# Reading the interface between a minibinder and a DUF3368 protein

The starting design is an 84-residue helical minibinder that lays its first helix against a DUF3368 domain-containing protein from Planctomycetota. All structures and effects on binding described here are computed, and none has been tested in the laboratory.

Target sequence: MLVIADSSPIIALVNIGYVEVLPELFQHIAIPPTVADELARPARPEKVREFIRKLPSWLSIRKPSIVESIPNIHAGEREAISLARELHADLLLIDDDDGKKAARARNVAVTGTVGVLERAARQKLLNLEEAFDRLKKTDFWIRAAVLDERLKLYRNEHST

Starting binder sequence: QEIEDALYIIFDLMDDYYDFGDPEGPRIKKLAIKAFIDMLEEMGGDEEKKFKFFMKIAKNTYGFSEKELKIIESFYKEELKKKQ

Predicted starting complex, target first:
Amino acid sequence: MLVIADSSPIIALVNIGYVEVLPELFQHIAIPPTVADELARPARPEKVREFIRKLPSWLSIRKPSIVESIPNIHAGEREAISLARELHADLLLIDDDDGKKAARARNVAVTGTVGVLERAARQKLLNLEEAFDRLKKTDFWIRAAVLDERLKLYRNEHST
Amino acid sequence: QEIEDALYIIFDLMDDYYDFGDPEGPRIKKLAIKAFIDMLEEMGGDEEKKFKFFMKIAKNTYGFSEKELKIIESFYKEELKKKQ
């Protein structure tokens, strides 16, 4: 399974203390250099900057050969989508709605931070309500009501 | 309005499970459609008209392909049969 990531899911997972679910779910993740640079920026929390500085064994930096001209998204997202297409990635981790739309238009499968947390909960790697409570306490751009409803739907899917 | 909020939440869920190659993808999409049908029944009104609006948003706002829209529609019809 080949998985590419944008910066936002990594930042969010580091901030809430669940970044280690990524190797459990996906074994290995690649990020483009622009995403790695975004994680290393001085304005990022120390734990995010330390995460990328150590570069865990399950995370690699891969440069896309060609960066596609994709309008109305950030440079990191553009490189992540380009890399995912070049490598025929099975999944792209990305949170931005415009980025997700652009990836789907190019036949790249996506999921966001919330989808990663739900997958991890299904594998018993974390408690979903606790993870969502931690996410609500960060600057992650999501309305609390959306997380509450996603939790209800998750619980309903496991109700027999 | 309430229907717009419900659509946003359902599409946010389906968006995260786009690829049918994911073992969870087809099952989660079915559950999202079931949840949407249940919400339509609770709100009352013209269910078919609301579903057509749902499909319009999927295409225009979330960029779902014609193949994906046909799969979603088949899930919807399947769930309607269960409710007869």

On the binder's first helix, Asp12, Asp15 and Asp16 face a positively charged patch formed by target Lys100, Arg104 and Arg150, with tyrosines and aliphatic side chains packed around them. The following loop and second helix reach target Arg119, Arg122 and Glu157. Farther along the binder, Tyr62 and Phe64 meet target Arg104.

Each candidate is made from the baseline, the best design so far, and compared with it. Replacements always refer to binder residues.

## The first helix and its neighbors

The first candidate is D12E+R27L. Binder Asp12 forms a salt bridge and a backbone hydrogen bond with target Arg150, close to the like charge of target Asp97, while binder Arg27 pairs with target Glu157. In silico, the candidate underperforms the baseline by a wide margin. It has no reliable modeled placement, so its contacts cannot be read. Lengthening one charged side chain and removing another plausibly disturbs both salt bridges.

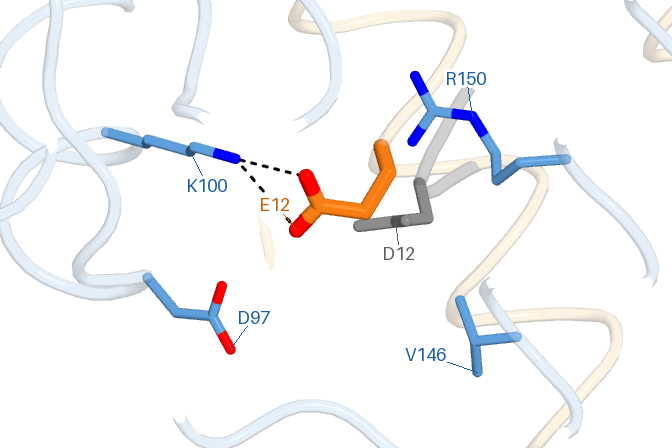
D12E is shown with target Asp97, Lys100, Val146 and Arg150, with the old side chain in gray, the new one in orange and target residues in blue. In every panel, a dashed line is a polar contact in that particular model; some don't hold up in repeat predictions, and the text doesn't count them.

Next comes D16N+Y18L. Binder Asp16 bridges to target Lys100 and Arg150 and makes backbone-mediated hydrogen bonds with target Thr111, Gly112 and Arg119. Binder Tyr18 rests against target Arg104 and Ala109. This pair underperforms severely in silico, and its position on the target is uncertain. Asparagine keeps the size of aspartate but lacks the charge that suits this basic site, although losing the ring at position 18 may also matter.

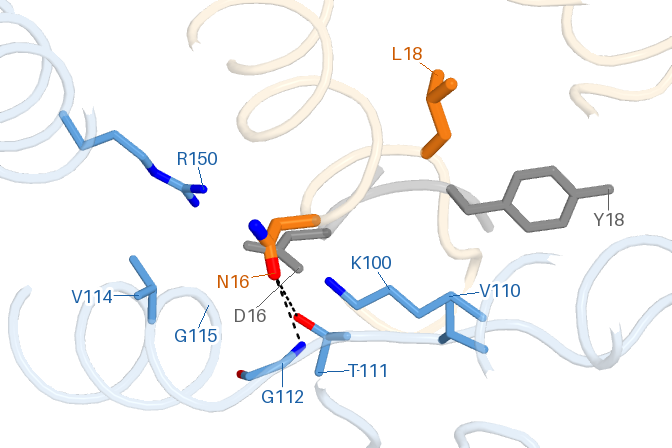
D16N+Y18L appears among target residues including Lys100, Thr111, Gly112 and Arg150.

In I9V+D19N, the affected contacts are binder Ile9 against target Glu149 and binder Asp19 against target Ala109. The computed result falls far below the baseline. No dependable arrangement emerges, and those modest original contacts do not explain so large a loss.

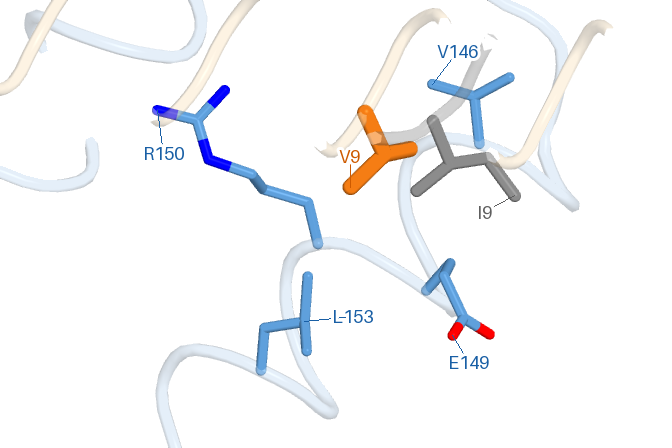
I9V is drawn beside target Val146, Glu149, Arg150 and Leu153.

D19N+E24Q turns two binder acids into amides: Asp19, beside target Ala109, and Asp24's longer cousin Glu24, which forms a salt bridge with target Arg122 near target Glu157. The candidate strongly underperforms in silico and cannot be placed with confidence. Reduced attraction to a basic surface is one possibility, but neither replacement is tested alone.

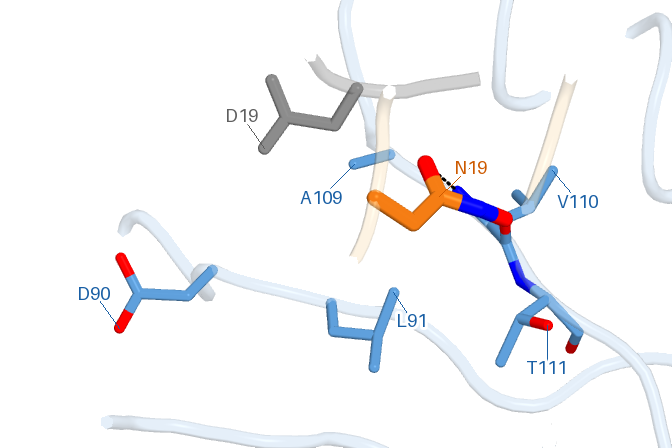
D19N is shown with target Asp90, Leu91, Ala109, Val110 and Thr111.

Y8N+Y18L replaces two binder rings, Tyr8 against target Arg143 and Val146, and Tyr18 against target Arg104 and Ala109. The baseline far outperforms it in silico. The modeled docking is again uncertain, perhaps because the smaller side chains offer less packing surface along the helix.

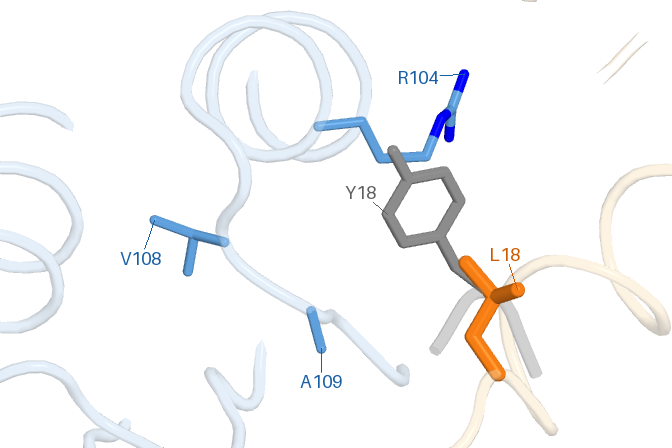
Y18L is shown near target Arg104, Val108 and Ala109, with the variant laid onto the earlier design's pose.

L13Y+Y18H changes binder Leu13, which lies against target Arg150, together with Tyr18 and its contacts to target Arg104 and Ala109. This candidate outperforms the starting design in silico and becomes the baseline. Binder Tyr13 keeps the contact with target Arg150, adds Leu153 and hydrogen-bonds to Glu157. Binder His18 preserves the old packing, extends it to target Val110, and hydrogen-bonds to target Arg104 and the Val110 backbone. Elsewhere, binder Tyr8 leaves target Arg143, and two like-charge approaches disappear. Rings that both pack and hydrogen-bond probably suit these partly polar sites, though the credit cannot be divided between them.

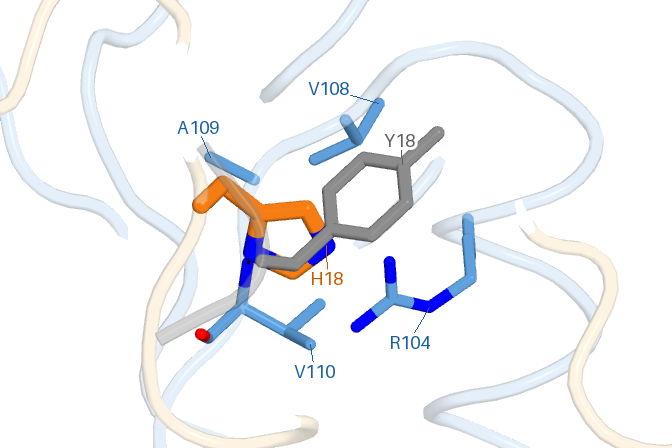
Y18H is drawn with target Arg104, Val108, Ala109 and Val110.

## The loops and the region around target Arg104

With Tyr13 and His18 carried forward, D22E+Y62M alters binder Asp22, the salt-bridge partner of target Arg119, and binder Tyr62, which now only grazes target Arg104. It underperforms heavily in silico, leaving no trustworthy model of the complex. The longer acid may fit the loop's salt bridge poorly, or methionine may be a poor substitute for a ring.

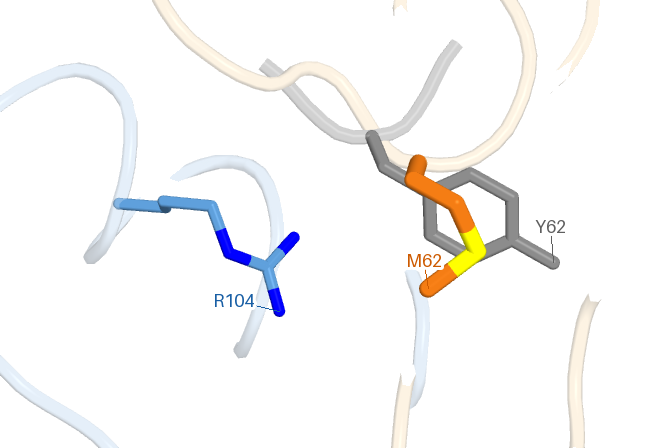
Y62M is shown beside target Arg104.

D12N+D15Q+G63P involves binder Asp12 and Asp15, paired with target Arg150 and Arg104 respectively, and Gly63, a loop residue with no lasting target contact. The result in silico is far worse than the baseline, and the binder's placement is unresolved. Neutral amides cannot form the two salt bridges, and proline may also strain a loop that previously held flexible glycine.

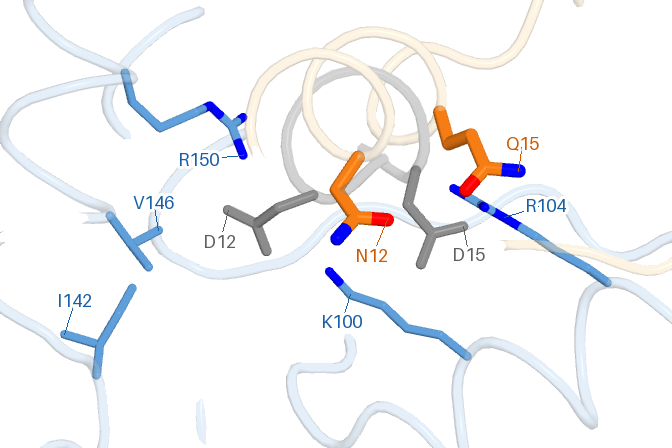
D12N+D15Q appears with target Lys100, Arg104, Ile142, Val146 and Arg150.

Q1N+Y62H changes binder Gln1, which has no regular partner on the target, and Tyr62, at the edge of target Arg104. The pair outperforms the baseline in silico, and both replacements are kept. Binder Asn1 remains unengaged, while His62 makes a backbone hydrogen bond to target Arg104. That bond may help, although a backbone contact does not show that histidine itself is needed.

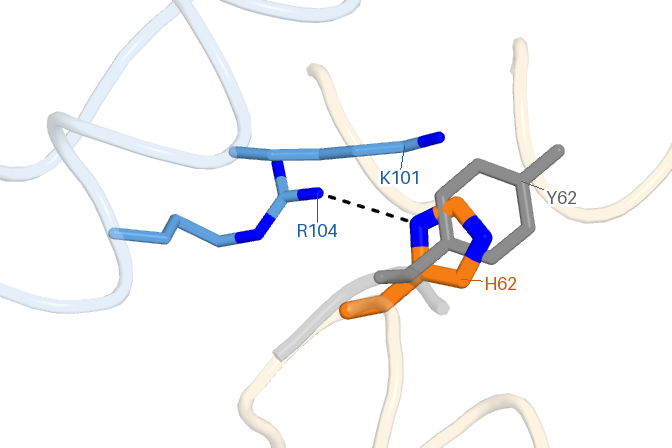
Y62H is drawn with target Lys101 and Arg104.

G25T+F64Y replaces binder Gly25 in the second helix and Phe64 in a loop, neither of which consistently touches the target in this baseline. In silico the candidate outperforms it and takes its place. The new side chains also lack steady contacts, so any effect is probably indirect. Binder Asp5 gains a salt bridge with target Arg143, and binder Ile9 meets target Val146. Meanwhile, the binder loses the Tyr13 hydrogen bond to target Glu157, the Phe20 contact with target Ala109 and the Asp22 bridge to target Arg119.

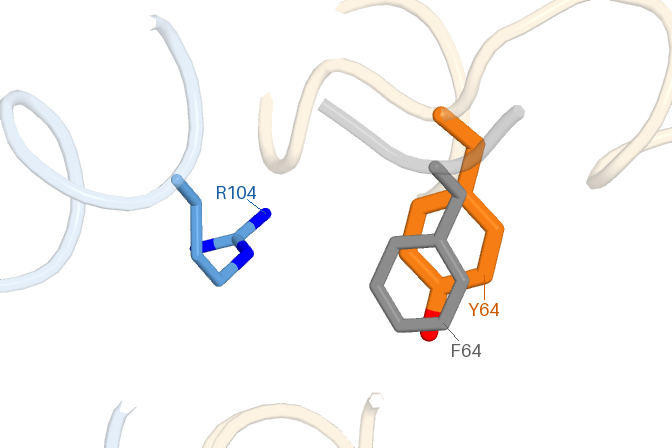
F64Y is shown with target Arg104.

## The first helix beside the target's Thr111 loop

D16E+D19A lengthens binder Asp16, which pairs with target Lys100 and Arg150 and nestles against Thr111 and Gly112, and trims binder Asp19, which brushes target Ala109. It underperforms by a large margin in silico. The binder shifts, and its Glu16 bonds to target Thr111 and Arg119 but gives up both former salt bridges and approaches the negative charge of target Glu118. Binder Ala19 lies against target Ala109, and binder Tyr17 loses its hydrogen bond to target Glu118. The extra methylene at position 16 seems to carry the charge out of place.

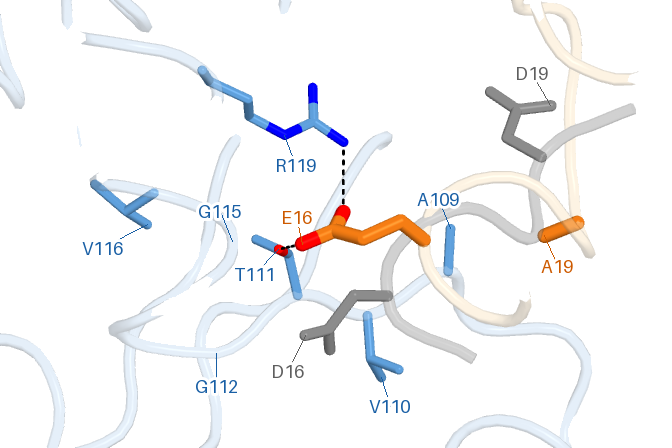
D16E+D19A appears among target residues including Ala109, Thr111, Gly112 and Arg119.

I10A+D16E combines the same change at Asp16 with one at binder Ile10, which has no persistent target contact. This candidate also falls far short in silico. In a shifted complex, binder Glu16 again bonds to target Thr111 and Arg119 instead of Lys100 and Arg150. Binder Ala10 stays unengaged, and Tyr17 loses contacts with target Glu118 and Arg119. The repeated pattern implicates the longer acid, though D16E is never tested alone.

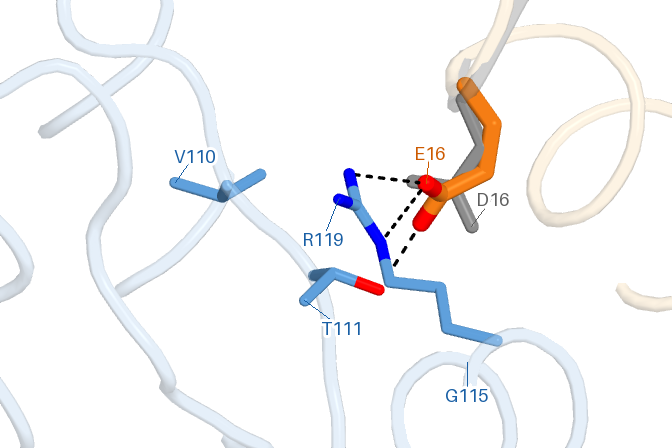
D16E is shown with target Val110, Thr111, Gly115 and Arg119, with the old binder laid onto the new pose.

D19A+E24D changes binder Asp19, lightly touching target Ala109, and Glu24, which by now has no stable target partner. The candidate performs about level with the baseline in silico and is not adopted. Binder Ala19 skims target Leu91, Ala109 and Val110, while binder Asp24 remains free. As the binder shifts, target Lys100 trades binder Asp16 for Asp12, so gains and losses may cancel. Alanine appears tolerable at position 19, which further implicates Glu16 in D16E+D19A.

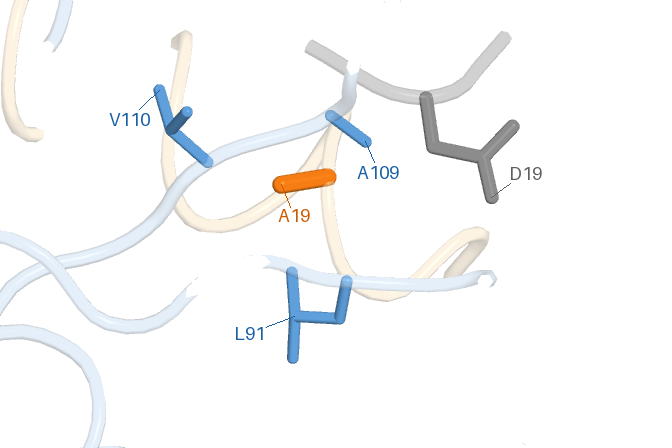
D19A is drawn beside target Leu91, Ala109 and Val110.

D19A+H62Y+E68K alters binder Asp19 at the fringe of target Ala109, binder His62 with its backbone bond to target Arg104, and binder Glu68, which has no sustained target contact. It outperforms the baseline in silico, and all three replacements carry forward. Binder Ala19 lightly meets target Met1, Leu91, Val110 and Thr111, the restored Tyr62 leans on target Arg104, and binder Lys68 finds no partner. The binder shifts, bringing Ile10 against target Leu153 and Tyr13 back into a hydrogen bond with target Glu157. Binder Asp16 loses its bridge to target Lys100 and its backbone bond to Thr111, while binder Asp12 escapes the like charge of target Asp97. The new seating may explain the gain, but no single replacement can claim it.

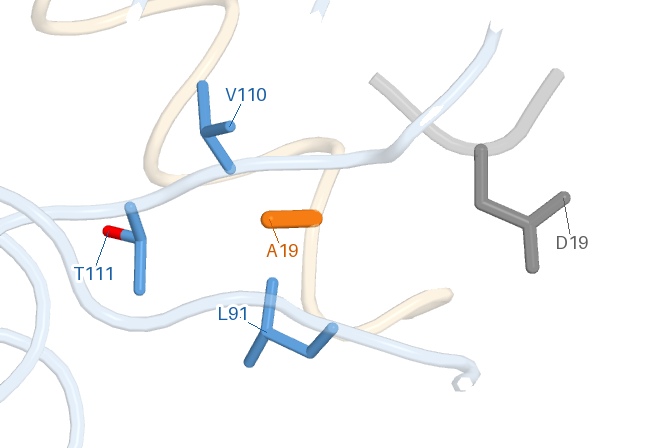
D19A is shown with target Leu91, Val110 and Thr111, with the old binder laid onto the new pose.

M14F+E24D replaces binder Met14 and Glu24, neither in regular contact with the target. In silico, it greatly underperforms the baseline. Neither new residue engages the target, although binder Ile9 now touches target Arg150 and binder Phe20 touches target Gly115. These contacts do not explain the loss. Because E24D was tolerated in another combination, a bulky Phe14 disturbing the binder's own packing is a reasonable guess.

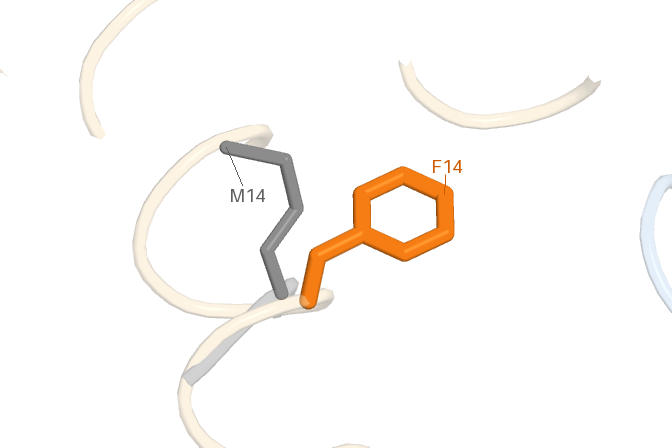
M14F is shown with no target residue near enough to draw.

## The interface as a whole

The best design is the D19A+H62Y+E68K candidate, which far outperforms the start in silico. Its net changes are Q1N+L13Y+Y18H+D19A+G25T+F64Y+E68K, and its interface is predicted with confidence.

Final binder sequence: NEIEDALYIIFDYMDDYHAFGDPETPRIKKLAIKAFIDMLEEMGGDEEKKFKFFMKIAKNTYGYSEKKLKIIESFYKEELKKKQ

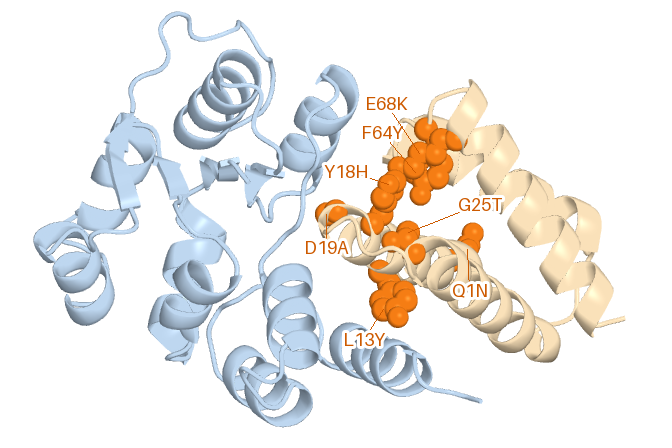
The final complex shows the target in pale blue and the binder in pale orange, with side chains that differ from the start as orange spheres.

The predictions favor a binder that meets the target's arginines with short acids. Binder Asp5, Asp15, Asp16 and Asp22 pair with target Arg143, Arg104, Arg150 and Arg119, respectively. The case for aspartate is strongest at position 16, which also hydrogen-bonds to target Thr111, and where every candidate carrying asparagine or glutamate fares far worse.

Around these charges, the models favor hydrophobic packing and rings with polar groups. Binder Ile9 and Ile10 cover target Val146, Glu149 and Leu153, and binder Tyr13 spans target Arg150, Leu153 and Glu157. Binder Tyr17 lies against target Arg122 and Glu157, the latter also met by the binder's second helix. Binder Phe20 sits among target Phe26, Leu91, Thr111 and Arg119. Histidine at binder position 18, alanine at 19, and tyrosine or histidine at 62 all accompany predicted gains.

The predictions argue against lengthening or neutralizing the central aspartates, exchanging the rings at binder positions 18 and 62 for leucine and methionine, and placing asparagine at 19 or phenylalanine at 14. Each caution rests on replacements made in combination, so the share of any one remains an inference.